# Designing a minibinder against archease

The target is a bacterial archease.

Target sequence: MAGQKRSARGSLVNFRFLEHTADMGLEVTGATLEDLFLHAAEGLRKMILGEIPAGSPDREERITLAGEDVEELLVTWLNELLFLFETRRFVPLTFGIKRIGREELTALVGGTTFAEGRFRVLREVKAVTYHLLTVEKKNRGWRARLYVDL

Starting binder: SEAEERAVIRFLLKRTIRFVEQALAGRANESSLKDLKNAGKQFKRAGVKSAREVQAVYDELVEGFGRLSPGDYAEILAFLRRKLREIEEADRRD

The two are predicted to dock like this:
Amino acid sequence: MAGQKRSARGSLVNFRFLEHTADMGLEVTGATLEDLFLHAAEGLRKMILGEIPAGSPDREERITLAGEDVEELLVTWLNELLFLFETRRFVPLTFGIKRIGREELTALVGGTTFAEGRFRVLREVKAVTYHLLTVEKKNRGWRARLYVDL
Amino acid sequence: SEAEERAVIRFLLKRTIRFVEQALAGRANESSLKDLKNAGKQFKRAGVKSAREVQAVYDELVEGFGRLSPGDYAEILAFLRRKLREIEEADRRD
């Protein structure tokens, strides 16, 4: 490195290097709206935890949500899963969607408690956001693109 | 439990702080406001009742979007960070 640089907080030498937290995107498809939401949840889980060990659920969380449109419903669904992970150490394993429409969702999510040594946080996802969010009905199902803050 | 309630309040505080930081950086937009509102709805579903001051600041941010000054945002940020430190200190004592 010749010349100038940056630091993470800004100052050390003639230059410094910076780490910048970047958004990360997730593109999801599903044959049905139910599949779209299921696959989105699996994508978020993989983003946070990577590959997870096989196991049977020993906890269950009931999720009942409403939104004004499918975009809000999707963001709310994923942020609820993130909320349960953050506040109750809940790692979802199965996604039993009981009812879903463009404005409402009821699910029974089976899971287990996060345990160091069994799970590893691959990425700290801080929020699922509305940034560049799209949800579209396609010829052969549904497609969504969404971004998370890291 | 008290620890669970603190975790829920921390969730809202962190998302609210992020919004205010975006606003101070000149990057808060309609998408940022939707993110904040989503966090507020989620907080409401959790049913915590012991966070009236944080809720009031959240309401001010939503109602005042587009009208608050940088000075207003700076004062709000200082308040939110103080509350977050109080939560973190309470967690250490438990």

All structures and binding outcomes described here come from a predictive model, not from measurement.

## Round 1: N38L

What happens when N38, in the binder's second helix, becomes leucine?

Prediction: Computed binding goes up. Asparagine hydrogen-bonds to the target's T76 and N79, whereas leucine packs against both and against V75. This patch seems to reward nonpolar contact despite its polar groups. The swap joins the parent sequence, the best design so far.

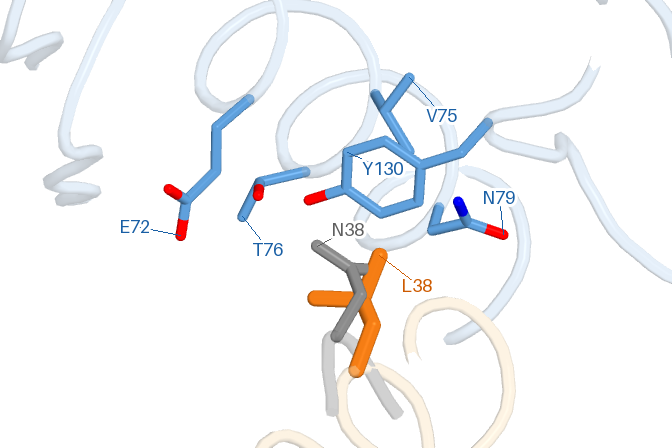
N38L near target E72, V75, T76, N79 and Y130, with the old side chain gray, the new one orange and target residues blue. Dashes in these pictures mark polar contacts in a single prediction; the text goes by what most predictions agree on, which may be fewer bonds.

## Round 2: R15Q

How does glutamine fare in place of R15, in the binder's first helix?

Prediction: The modelled interaction gets much weaker. Glutamine keeps the hydrogen bond to the target's K126 backbone but, being neutral, cannot form arginine's salt bridge with E86. Binder K14 and Q42 also lose polar contacts. Arginine's charge, reach or both probably matter, and R15 stays.

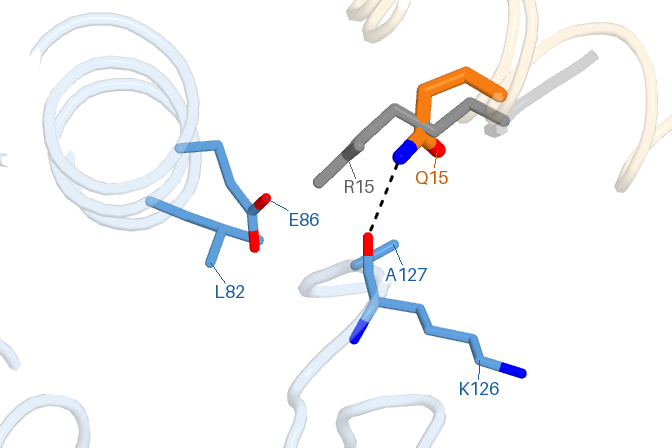
R15Q beside target L82, E86, K126 and A127.

## Round 3: R45W

What does tryptophan do at position 45 of the binder's second helix?

Prediction: The modelled interface deteriorates. Arginine's salt bridge with target E80 disappears, and tryptophan finds no lasting contact. Binder V8 and Q42 lose packing and R15 changes partners, suggesting that the bulky ring disturbs the wider fit. The parent keeps R45.

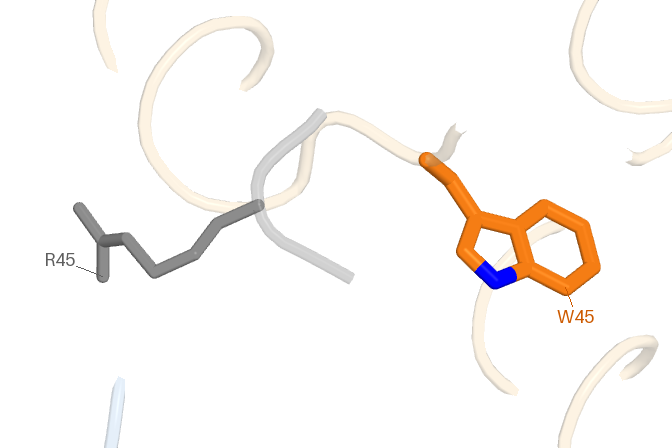
R45W, with the old binder laid onto the new pose and no target residue near enough to draw.

## Round 4: A7V

What follows from enlarging A7, in the binder's first helix, to valine?

Prediction: Computed binding goes down. Both residues rest against target T87, so the contacts do not explain the drop. Valine's branched side chain suits helices less well than alanine's, which may contribute. A7 is retained.

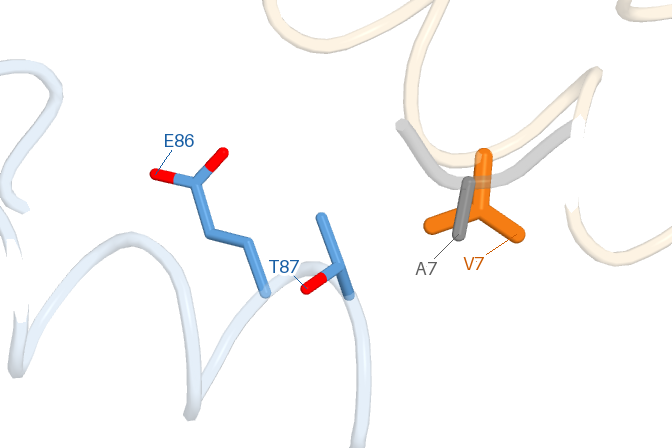
A7V next to target E86 and T87.

## Round 5: V8H

How does histidine compare with the binder's neighboring V8?

Prediction: The modelled interaction gets weaker. In the parent, valine touches target F83 and T87, while histidine touches only F83. Binder K14 and R15 lose their salt bridges to target E124 and E86, though R15 finds other partners. A larger, polar ring may fit this spot poorly, and V8 remains.

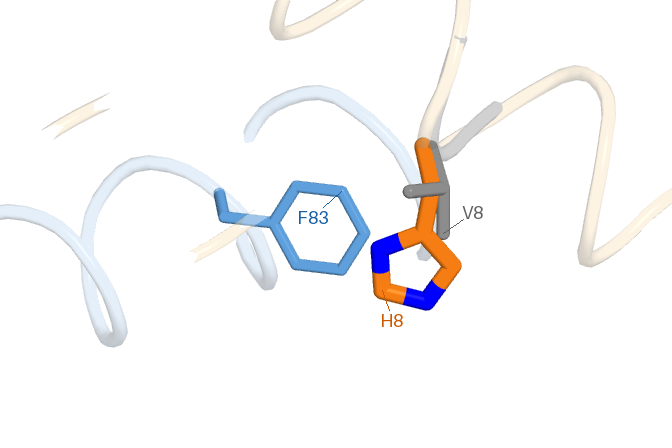
V8H and target F83, with the old binder laid onto the new pose.

## Round 6: L38A

What if the binder's L38 shrinks to alanine?

Prediction: Computed binding goes down. Leucine's packing on target V75, T76 and N79 is lost, and alanine only grazes Y130. Being nonpolar is apparently not enough without the size to reach the surface. Leucine stays.

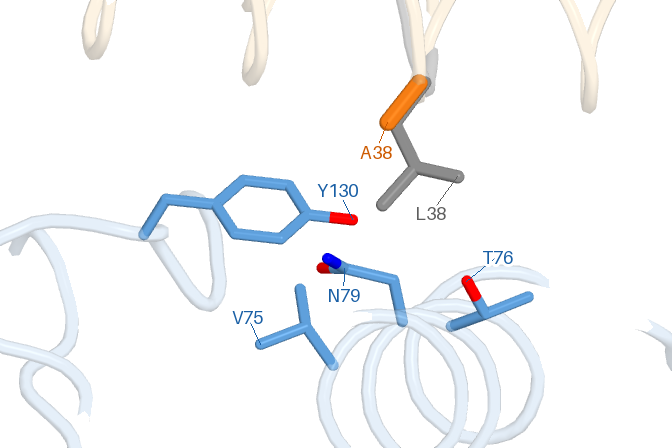
L38A among target V75, T76, N79 and Y130.

## Round 7: F11Y

What is the effect of adding a hydroxyl to F11, in the binder's first helix?

Prediction: The modelled interface improves. Tyrosine preserves phenylalanine's packing on target F83 and E86 and also reaches T87, so a polar-tipped ring may suit this mixed surface. Meanwhile, binder R15 trades its E86 salt bridge for a hydrogen bond to target N79 and packing on A127, so that bridge appears dispensable. F11Y enters the parent sequence.

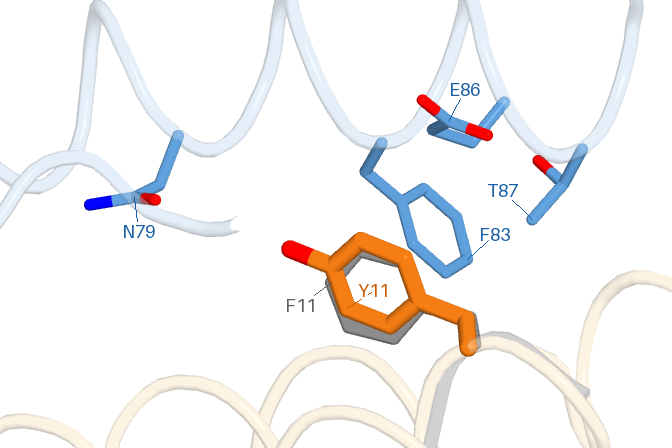
F11Y with target N79, F83, E86 and T87.

## Round 8: S69T

Does it matter if S69, in a binder loop, becomes threonine?

Prediction: Computed binding is essentially unchanged. Neither residue makes sustained contact with the target, which probably explains the tolerance. Elsewhere, a salt bridge between binder E4 and target R88 drops out at no evident cost. The swap is not kept.

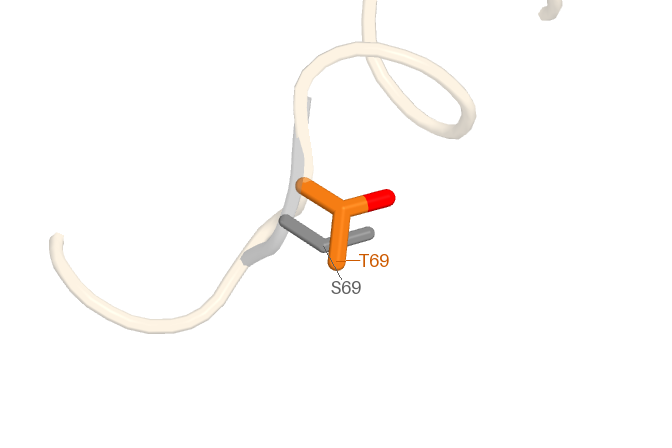
S69T, with no target residue close enough to draw.

## Round 9: V8Y

How does the binder respond to tyrosine in place of V8?

Prediction: The modelled interface deteriorates sharply. Tyrosine still packs on target F83 and gains a hydrogen bond to R88, but loses valine's contact with T87. Together with histidine's result, this suggests that the site prefers a compact side chain to a ring. The parent keeps valine.

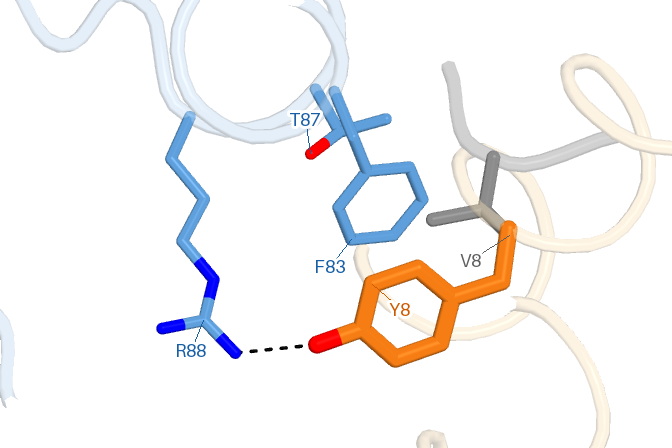
V8Y near target F83, T87 and R88.

## Round 10: Q42G

What happens when Q42, in the binder's second helix, becomes glycine?

Prediction: Computed binding goes down steeply. Glutamine hydrogen-bonds to the target's N79 backbone and packs on F83, which glycine hardly brushes. Binder Y11 also loses contact with target E86 and T87. The missing side chain and glycine's tendency to loosen helices could both contribute. Q42 stays.

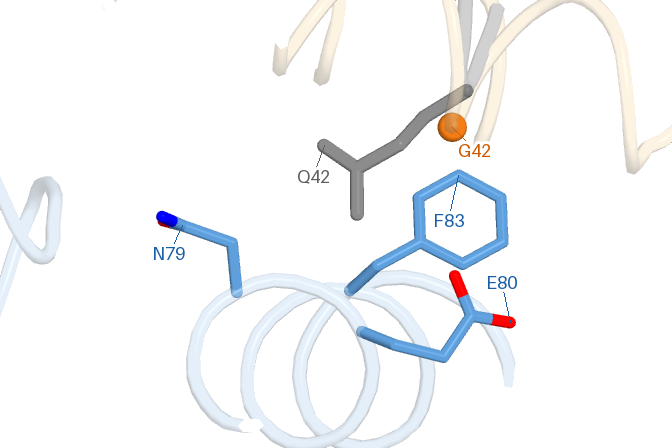
Q42G facing target N79, E80 and F83.

## Round 11: D35E

What comes of lengthening D35, in the binder's second helix, to glutamate?

Prediction: The modelled interaction gets stronger. Like aspartate, glutamate packs on target T129 and hydrogen-bonds to the Y130 backbone, but it also packs against Y130. Binder K34 gains a salt bridge with target E72, although binder E4 and R18 lose contacts. With charge unchanged, extra reach into this target loop is a plausible cause. D35E is carried forward.

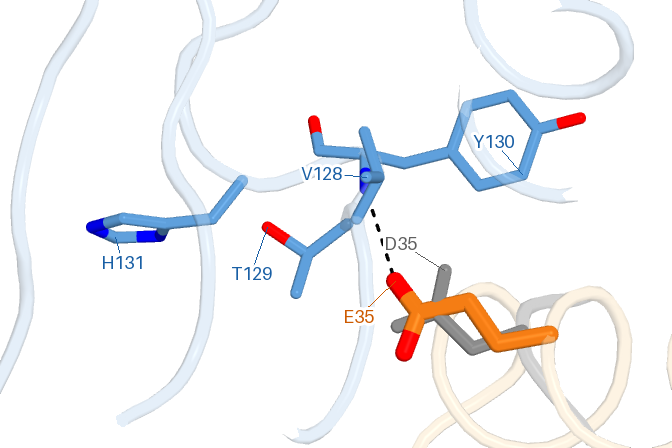
D35E alongside target V128, T129, Y130 and H131.

## Round 12: R45E

What does reversing the charge of the binder's R45 do?

Prediction: Computed binding holds about steady. Glutamate gives up the salt bridge with target E80 and makes no stable contact, and binder K34 loses its bridge to target E72. Losing the E80 pairing is therefore unlikely to explain tryptophan's earlier result by itself. The parent is unchanged.

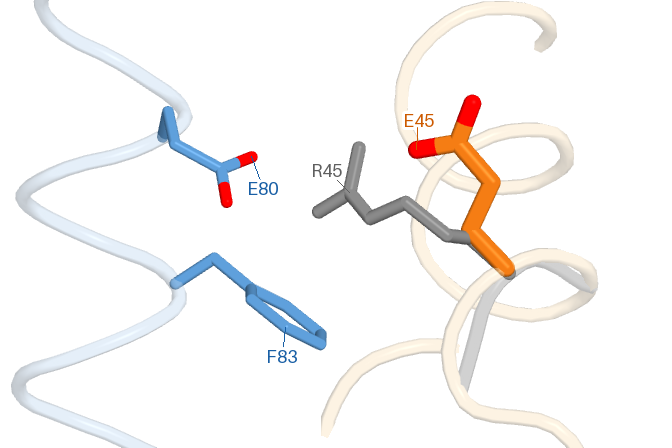
R45E near target E80 and F83.

## Round 13: K34R

How does arginine compare with K34, in the binder's second helix?

Prediction: The modelled interface is about as good as before. Both long, positive side chains form a salt bridge with target E72 and pack on Y130, so they appear interchangeable. Lysine is retained.

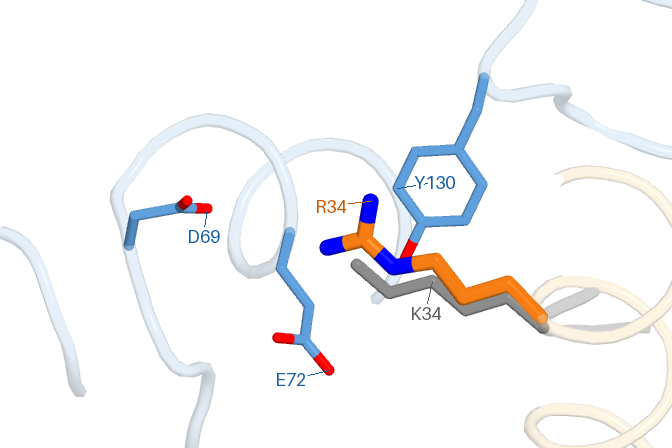
K34R with target D69, E72 and Y130.

## Round 14: S31G

What if S31, in the same binder helix, becomes glycine?

Prediction: The modelled interaction stays much the same. Serine only skims target Y130, as does glycine, so there seems little to lose. Binder K34 lets go of target E72 without a clear penalty. S31 remains.

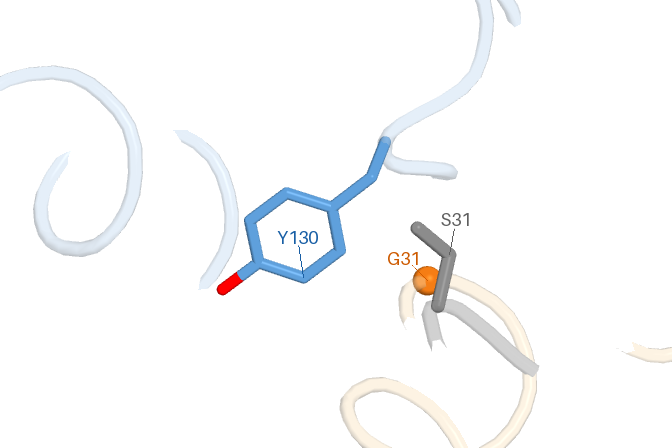
S31G beside target Y130.

## Round 15: L38I

How does isoleucine perform in place of the binder's L38?

Prediction: Computed binding hardly moves. Leucine packs on target T76 and N79, while isoleucine touches these, V75 and Y130 only lightly. Binder K34 again loses target E72. Given the results for asparagine and alanine, nonpolar bulk may matter more here than exact shape. Leucine is kept.

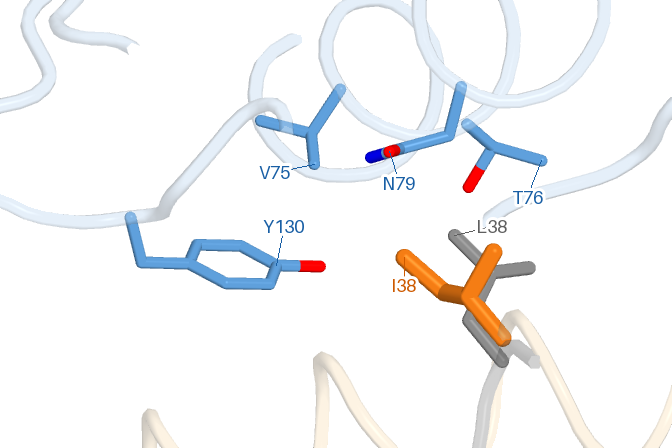
L38I among target V75, T76, N79 and Y130.

## The design with F11Y+D35E+N38L

The best design carries F11Y+D35E+N38L. Its computed binding is far stronger than the starting binder's, and its interface is predicted with confidence.

Final binder: SEAEERAVIRYLLKRTIRFVEQALAGRANESSLKELKLAGKQFKRAGVKSAREVQAVYDELVEGFGRLSPGDYAEILAFLRRKLREIEEADRRD

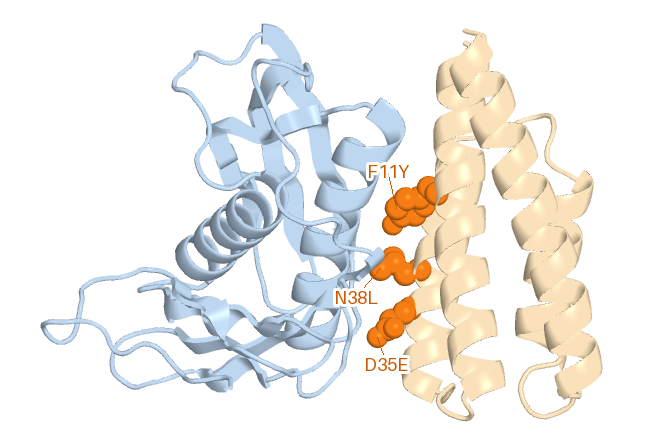
The final complex, with the target pale blue, the binder pale orange and the changed side chains as orange spheres.

## What this target wants

On the binder's first helix, the predictions favor compact A7 and V8 and aromatic Y11 against the target's F83, E86 and T87 patch. They also favor arginine at 15, which ends up contacting target N79, K126 and A127. Binder K14 and R18 pair with target E124 and D149, though neither was varied.

On the second helix, they favor glutamate at 35 against target T129 and Y130, leucine or isoleucine at 38 near T76 and N79, and glutamine at 42 spanning N79, E80 and F83. Position 34 accepts lysine or arginine, while 31 and loop position 69 tolerate the small changes tried. The salt bridges from binder 34 and 45 appear optional.

The predictions argue against valine at 7, histidine or tyrosine at 8, glutamine at 15, alanine or asparagine at 38, glycine at 42 and tryptophan at 45.